A glutamate on one helix is the most distinctive feature of this site on the NIPSNAP domain-containing protein from Actinomycetes, because several light-chain residues of the starting antibody Fv converge on it. The structures discussed here are computer models, and the binding outcomes were likewise estimated by computation; neither has been measured.

Target sequence: MHVRVTRYRLLPGTTEKAMALVKEHWIPMIRDAEGFRGFELMVSETDELIGILRFQTGDQGLAALEQSREWVFHHFGDLLAQPSEVLMGTIELEAWPTKGPTGS
Starting design, heavy then light chain: VH: EVQLVESGGGLVQPDGSLRLSCAVSGYGYNLNIYWNWIRQAPGKGLEWVASVKYDGTANYNPSVKGRITISRDDSKNTFYLQMNSLRAEDTAVYYCARTLRVDEVYGTDVWGQGTLVTVSS VL: DIQLTQSPSSLSASVGDRVTITCRASQSVSSNYVNYLNWYQQKPGKAPKLLIYAASILRSGVPSRFSGSGSGTDFTLTISSLQPEDFATYYCQQLSDDSSTFGQGTKVEIK

Predicted starting complex, target first:
Amino acid sequence: MHVRVTRYRLLPGTTEKAMALVKEHWIPMIRDAEGFRGFELMVSETDELIGILRFQTGDQGLAALEQSREWVFHHFGDLLAQPSEVLMGTIELEAWPTKGPTGS
Amino acid sequence: EVQLVESGGGLVQPDGSLRLSCAVSGYGYNLNIYWNWIRQAPGKGLEWVASVKYDGTANYNPSVKGRITISRDDSKNTFYLQMNSLRAEDTAVYYCARTLRVDEVYGTDVWGQGTLVTVSS
Amino acid sequence: DIQLTQSPSSLSASVGDRVTITCRASQSVSSNYVNYLNWYQQKPGKAPKLLIYAASILRSGVPSRFSGSGSGTDFTLTISSLQPEDFATYYCQQLSDDSSTFGQGTKVEIK
């Protein structure tokens, strides 16, 4: 499991627009890609937008992202207050409830 | 649409000074943008001169170090190139340009039309 | 400092030809995630235009006959079927937070 975490610090007043763009346009572009395992978008307690993207492998994640990079560059670039921060890695340890995950 | 317009070019004497301006229109400043000056001597290729980051940190091509200062004025949507101790080799068209960073990718996607600086020799 | 060397320095080709331009960096311009190399087209008397960024990502509005590839130190711009409007000089660029370097340029002339 390969995970990409992206922290976006948005211009004031643009969070709803950014979330709508992600929900209505970006997620549909990425969700059918080979190896897609999930995406979560959180708003931190300091009003940062944090995306958590999961793929089976890192190569599949990079291939899927290349298909959407121009869209993200074109639409998201003007919403950022600062350069986004990106962290990527492989899950090496996880723990779930013993009766199966209750992801919801 | 974002647009960049250079001004302040012209003829200067060797060892003289000149200040170039780049006016930004089409939207306000944001901090994920790096502002650049890139120059092109007659018949030559492109050369990066300087950039200023979102936090105000400036970076310079070693070839111009100590003679050139990049700065910005967010209240006027304008950034500047102060050039001192000008030499004949500084004769070029000077472009201002925007580098936009989204995630880990960079693109110098918007350019002005350029302003000519001629250092008489 | 990273130096970029383009090959060839100039070429002449016919409309419809496949054109390939290379850019070699003196050290790697790649991470595990991205290639920090862009391609530009410049026509006489005009500002450069971004064609491709991150080695392979085509800018919106750029014709699909343009493509880019490569990683590490060796990169290629390809024009699959040269058109009359493709007469221009092409530049590669490496860039980071702290600096930028351009290749010396490749002039493409249409026969």

That glutamate is target Glu70. Light Tyr53, Arg59 and Ser60 all hydrogen-bonded or salt-bridged to it, while the heavy chain's third CDR (CDR-H3) ran past target Arg4, Tyr8, Phe73 and Asp78, and its first CDR (CDR-H1) met the loop at target Leu80 to Pro83. Antibody residues are numbered sequentially along each chain. Each variant below was built on the current lead, the best design up to that point.

The first variant carried light Ile57 to Leu, and its predicted binding was far weaker than that of the starting design, which remained the current lead. Ile57, in CDR-L2, had packed against target Arg69 and Glu70. The Leu57 model gave no reliable placement of the antibody, so its contacts cannot explain the loss.

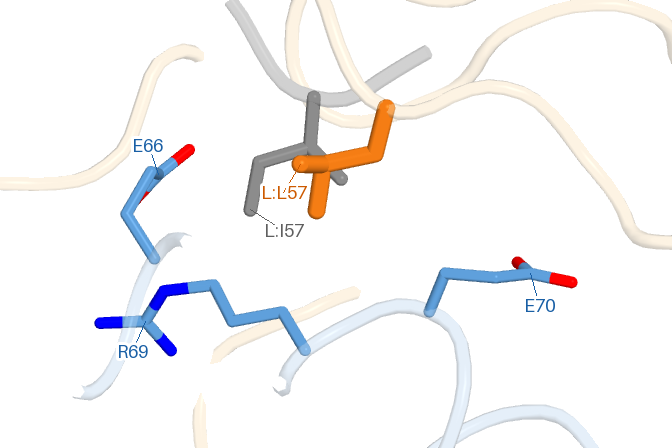
Light Ile57 to Leu, with the old side chain in gray, the new one in orange and target Glu66, Arg69 and Glu70 in blue. Only one of the repeated predictions is pictured each time, with dashes for its possible hydrogen bonds; the text goes by what most predictions agree on, which may be fewer bonds.

The second variant combined heavy Val105 to Ile, light Asn32 to Asp and light Leu95 to Gly, and was predicted to lose a great deal of affinity. Val105, in CDR-H3, had packed on target Arg69; the two light-chain residues had made no steady contact. Again no trustworthy pose emerged, and the three mutations cannot be separated. The current lead was kept.

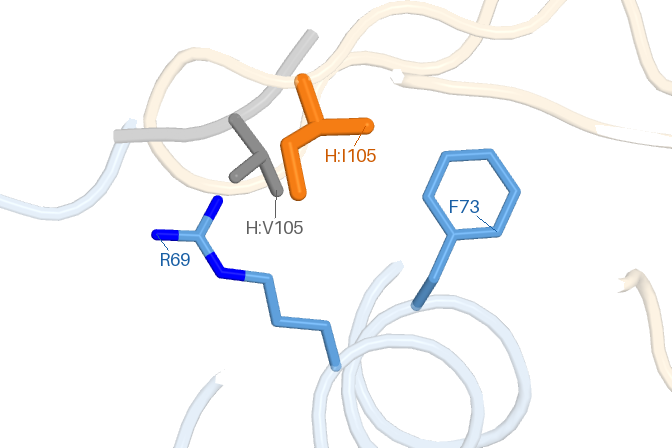
Heavy Val105 to Ile, with target Arg69 and Phe73.

Next came heavy Tyr29 to Gly, a mutation that seemed, by prediction, to help binding, and the variant became the current lead. Tyr29, in CDR-H1, had made no steady contact with the target, and Gly29 only grazed target Leu11. The contacts do not account for the gain.

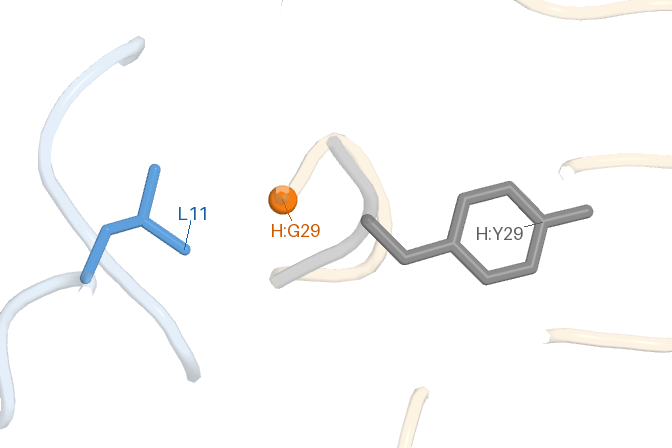
Heavy Tyr29 to Gly near target Leu11, with the old binder laid onto the new pose.

In the computational screen, heavy Val105 to Trp was predicted to weaken binding severely, and the current lead stood. The valine had packed on target Arg69, but the tryptophan variant yielded no dependable pose. The much larger indole may simply have been too bulky for this position.

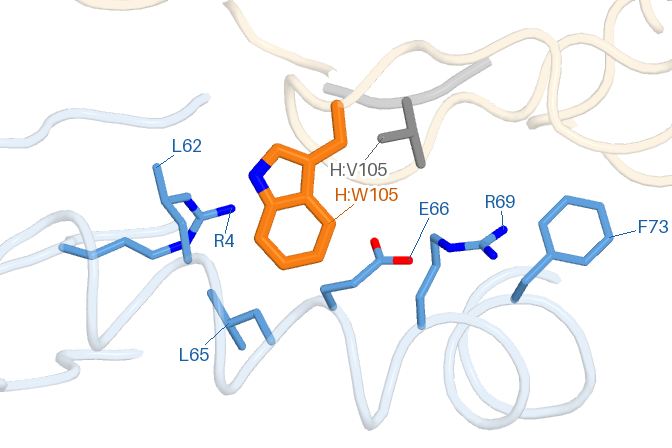
Heavy Val105 to Trp, with target Arg4, Leu62, Leu65, Glu66, Arg69 and Phe73.

With heavy Arg101 to Leu, the current lead was outperformed as a predicted binder, and this variant replaced it. Arg101, in CDR-H3, had packed on target Pro83. Leu101 kept that packing, and its backbone also hydrogen-bonded with the backbone of target Ser84. An uncharged, greasy side chain probably suits a proline better than a charged one.

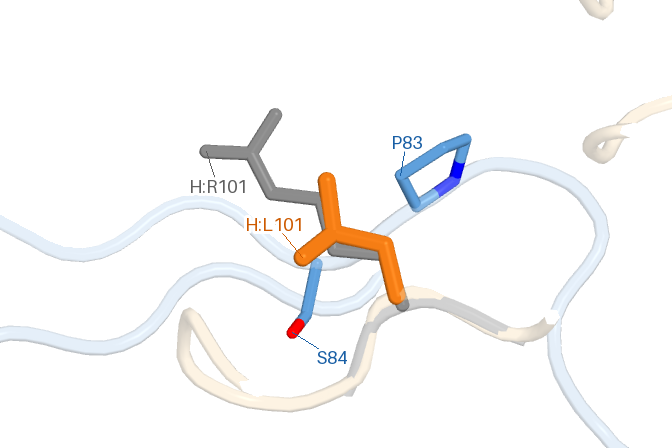
Heavy Arg101 to Leu, with target Pro83 and Ser84.

The variant with heavy Leu101 to Trp, Val105 to Ile and Gly107 to Pro was assessed next, and its predicted binding was far weaker than the current lead's. All three positions lie in CDR-H3. Before the change, Leu101 had packed on target Pro83, Val105 on target Arg69, and Gly107 had lightly touched target Phe73. No credible pose was returned, so the loss belongs to the set, and the current lead was retained.

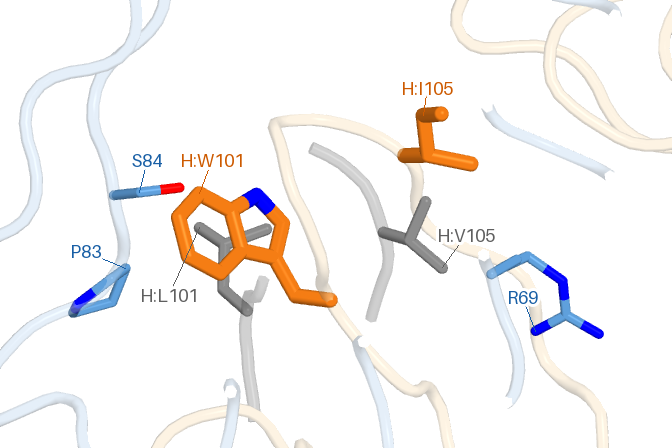
Heavy Leu101 to Trp and Val105 to Ile, with target Arg69, Pro83 and Ser84.

Heavy Arg98 to Leu, heavy Gly107 to Ile and light Tyr33 to Arg, taken together, were predicted to cost much of the affinity, leaving the current lead in place. Arg98 had formed a salt bridge with target Asp78, which Leu98 could not. Ile107 packed on target Arg69. Light Tyr33, in CDR-L1, had packed on target Leu62 and Met88, whereas Arg33 hydrogen-bonded to target Thr90. The antibody also sat differently in this model, so no single mutation can be blamed.

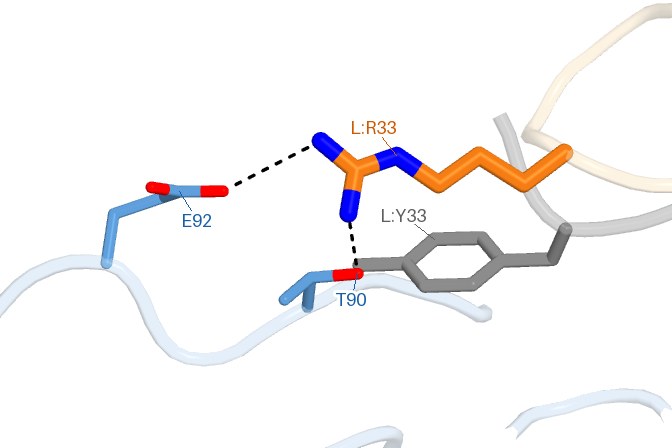
Light Tyr33 to Arg, with target Thr90 and Glu92 and the old binder laid onto the new pose.

A variant joining heavy Asn30 to Gly, light Ile57 to Thr and light Ser60 to Met seemed to help binding in the prediction, and it became the current lead. Asn30 gave up a hydrogen bond to the backbone of target Leu80. Thr57 still packed on target Arg69 and Glu70 and added a hydrogen bond to Arg69. Met60 lost the serine side chain's hydrogen bond to Glu70 but kept the one from its backbone, along with packing on Glu70 and His74. Elsewhere, heavy Asp103 gained a salt bridge with target Arg4 as heavy Glu104 lost its own. The polar contact at Thr57 may have contributed, but the three mutations were not tested apart.

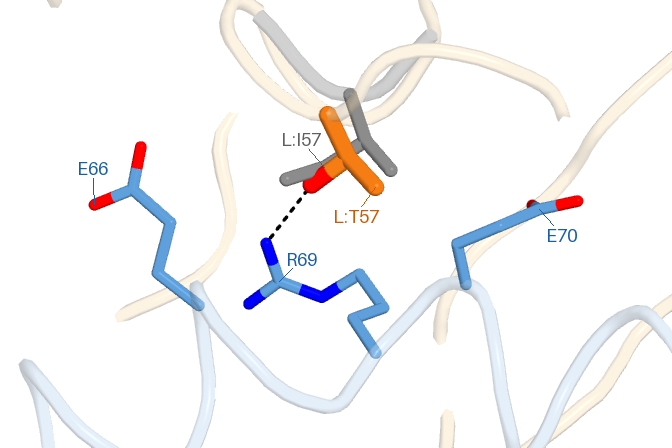
Light Ile57 to Thr, with target Glu66, Arg69 and Glu70.

In the screen, heavy Gly29 to Glu, heavy Asp103 to Leu and light Ala54 to Asp were together predicted to weaken binding, so the current lead was unchanged. Glu29 merely grazed target Leu11, as Gly29 had. Asp54 exchanged packing on target Arg69 for a salt bridge with it. Leu103 packed on several residues, including target Tyr8 and Val72, but lost the salt bridge with Arg4 and the hydrogen bonds to Tyr8 and Ser84. Losing a negative charge beside Arg4 is a plausible cause, though not an isolated one.

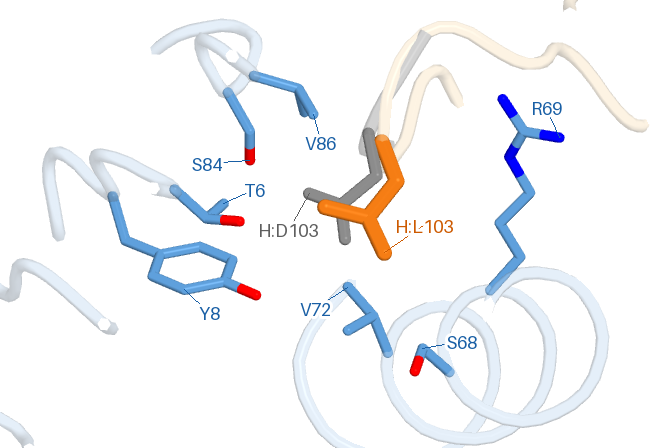
Heavy Asp103 to Leu, with target Thr6, Tyr8, Ser68, Arg69, Val72, Ser84 and Val86.

Against the variant with heavy Val105 to Gln, light Tyr53 to Arg and light Arg59 to Leu, the current lead was by far the better predicted binder. Gln105 made only slight contact with target Arg69 and Phe73. Arg53 formed a salt bridge with target Glu70 but no longer packed on Arg69. Leu59 packed on Glu70 without the salt bridge Arg59 had made, and lost its packing on Phe73. The damage may reflect this weakened grip around Glu70, but it cannot be assigned to one mutation.

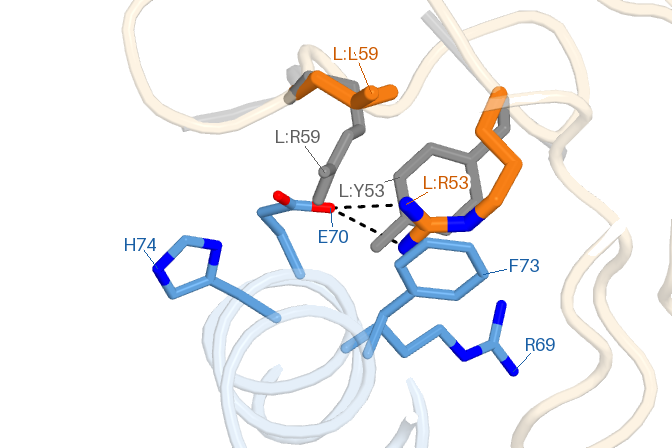
Light Tyr53 to Arg and Arg59 to Leu, with target Arg69, Glu70, Phe73 and His74.

Heavy Leu31 to Phe was the next variant assessed, and its predicted binding was weaker than that of the current lead, which was kept. The backbone of Leu31, in CDR-H1, had hydrogen-bonded with the backbone of target Ala81. Phe31 made no steady contact, perhaps because the larger ring shifted the loop.

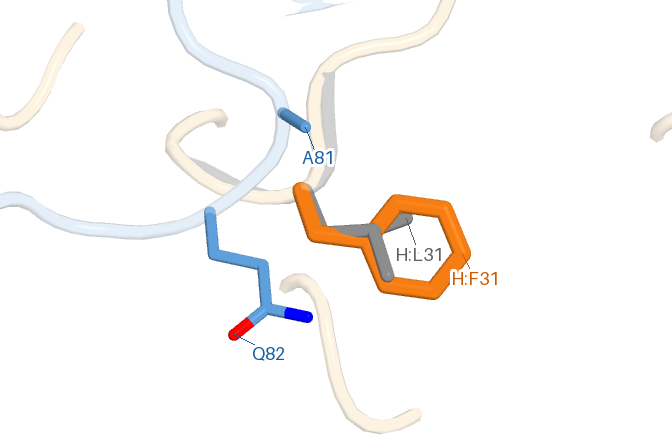
Heavy Leu31 to Phe, with target Ala81 and Gln82.

The variant with heavy Asp103 to Glu was predicted to lose affinity, and the current lead held. Glu103 preserved the salt bridge with target Arg4, the hydrogen bond to Tyr8 and the backbone hydrogen bond to Ser84, and it added packing on Thr6 and Val72. It lost the side-chain hydrogen bond to Ser84. The longer acid probably fits less well, despite its matching charge.

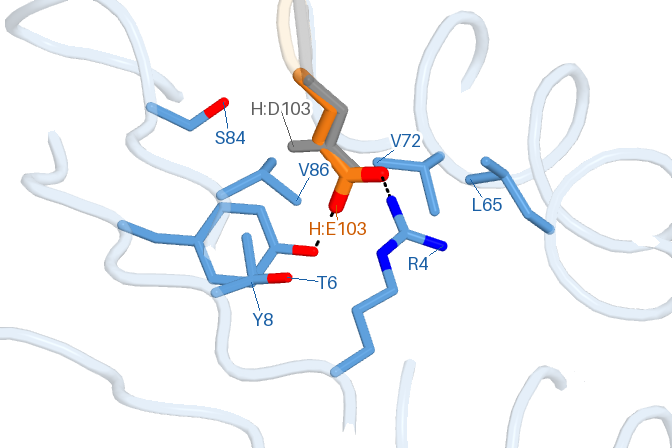
Heavy Asp103 to Glu, with target Arg4, Thr6, Tyr8, Leu65, Val72, Ser84 and Val86.

Heavy Ile33 to Val looked neutral for predicted binding, and the current lead was not replaced. This CDR-H1 residue had no steady target contact before or after the mutation, which is consistent with so small a change in a greasy side chain having little effect.

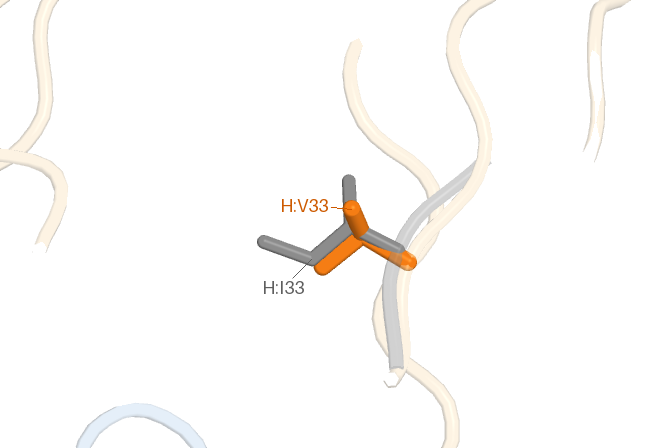
Heavy Ile33 to Val, where no target residue is close enough to be drawn.

In the screen, heavy Gly107 to Ile, light Tyr33 to Ser and light Leu58 to Ser were jointly predicted to weaken binding greatly, and the current lead remained. Ile107 packed on target Phe73. Ser33 kept contact with target Leu62 but lost the tyrosine's packing on Leu65 and Met88. Position 58 grazed Glu70 in both forms. The smaller residue at 33 may have left the greasy patch poorly covered, although the mutations came together.

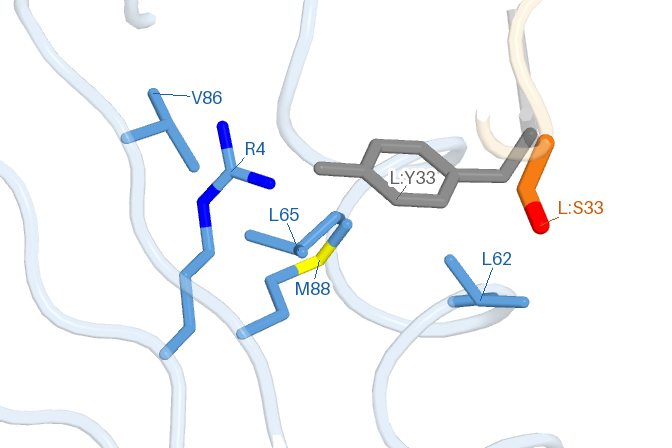
Light Tyr33 to Ser, with target Arg4, Leu62, Leu65, Val86 and Met88.

Heavy Val102 to Met left the current lead as the better predicted binder. Val102, in CDR-H3, had packed on target Val72, Phe73 and Leu80. Met102 kept these and added Tyr8 and Phe76, yet light Arg59 lost its packing on Glu70 and Phe73. The bulkier side chain may have disturbed its surroundings, so more local contact did not mean better predicted binding.

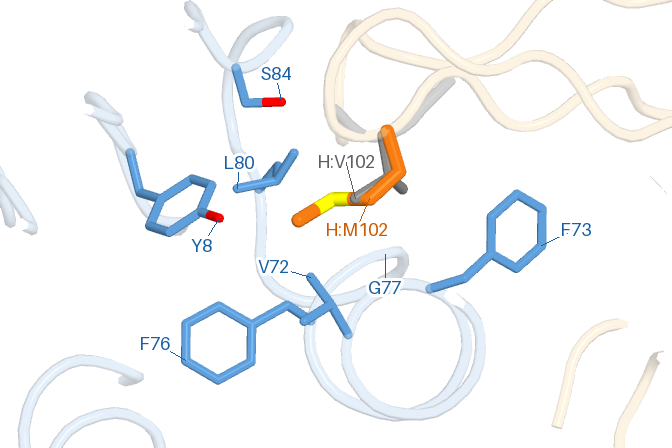
Heavy Val102 to Met, with target Tyr8, Val72, Phe73, Phe76, Gly77, Leu80 and Ser84.

The variant with light Leu58 to Val was then assessed, and its predicted binding was on a par with that of the current lead, which was retained. Both side chains only skimmed target Glu70, so there was little interaction to alter.

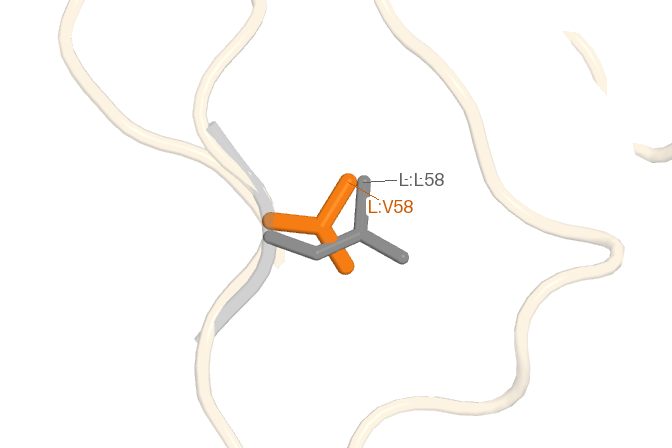
Light Leu58 to Val, where no target residue is close enough to be drawn.

Heavy Arg98 to Ser was predicted to lower affinity, and the current lead was kept. Arg98 had formed a salt bridge with target Asp78; the short, uncharged Ser98 made no steady contact. Losing that charge pairing is the likeliest reason.

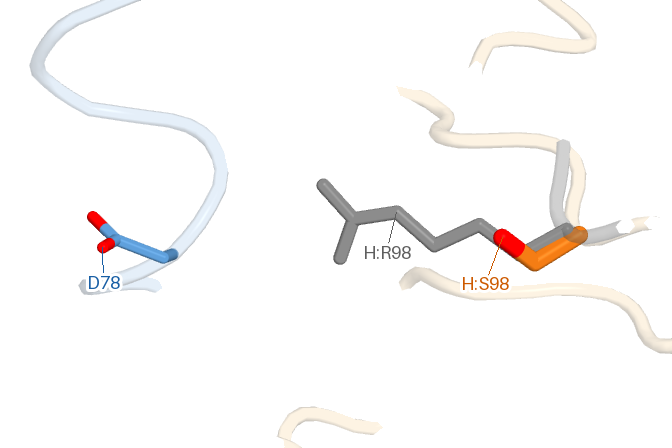
Heavy Arg98 to Ser, with target Asp78.

The best design overall was therefore the variant that introduced heavy Gly30, light Thr57 and light Met60 on top of heavy Gly29 and Leu101. It was predicted to bind far more strongly than the starting design, with a confidently modelled interface.

Final design, heavy then light chain: VH: EVQLVESGGGLVQPDGSLRLSCAVSGYGGGLNIYWNWIRQAPGKGLEWVASVKYDGTANYNPSVKGRITISRDDSKNTFYLQMNSLRAEDTAVYYCARTLLVDEVYGTDVWGQGTLVTVSS VL: DIQLTQSPSSLSASVGDRVTITCRASQSVSSNYVNYLNWYQQKPGKAPKLLIYAASTLRMGVPSRFSGSGSGTDFTLTISSLQPEDFATYYCQQLSDDSSTFGQGTKVEIK

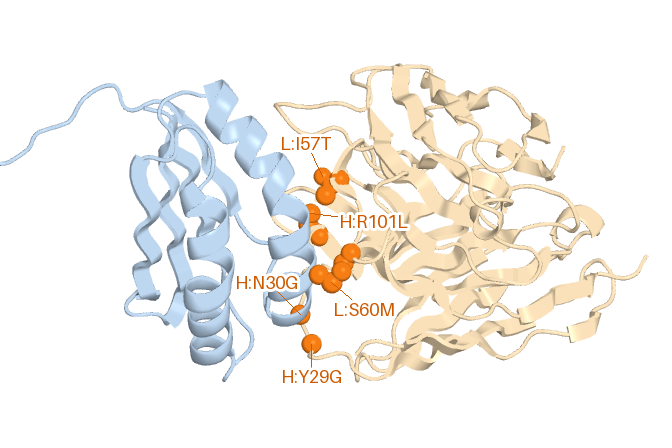
The whole final complex, with the target in pale blue, the binder in pale orange and the side chains that differ from the start as orange spheres.

Taken together, the predictions favored a binder that matches charge at the edges of this site and fits compact, greasy side chains between them. On the heavy chain, position 98 called for a positive charge to pair with target Asp78, and position 103 for aspartate specifically, since glutamate kept the salt bridge with Arg4 and still fared worse. Leucine suited position 101 against Pro83 better than arginine did. Valine was the best residue tried at 102 and 105; methionine at 102 and tryptophan at 105 were each worse alone, while isoleucine and glutamine at 105 failed only in combinations. Leucine was preferred to phenylalanine at 31, and glycine to tyrosine at 29.

On the light chain, Tyr53 and Arg59 engaged Glu70, and Tyr33 covered the greasy patch at Leu62, Leu65 and Met88. Replacing them coincided with large predicted losses, but always alongside other mutations. At position 57, leucine was harmful by itself, whereas threonine, able to hydrogen-bond to Arg69, arrived in a favorable set. Heavy position 33 and light position 58 tolerated a change to valine and seem to matter little. The predictions advise against adding bulk in CDR-H3 or removing its charged partners to Arg4 and Asp78, and they suggest caution in replacing heavy Gly107, since every variant that did so fared far worse, though never through that mutation alone.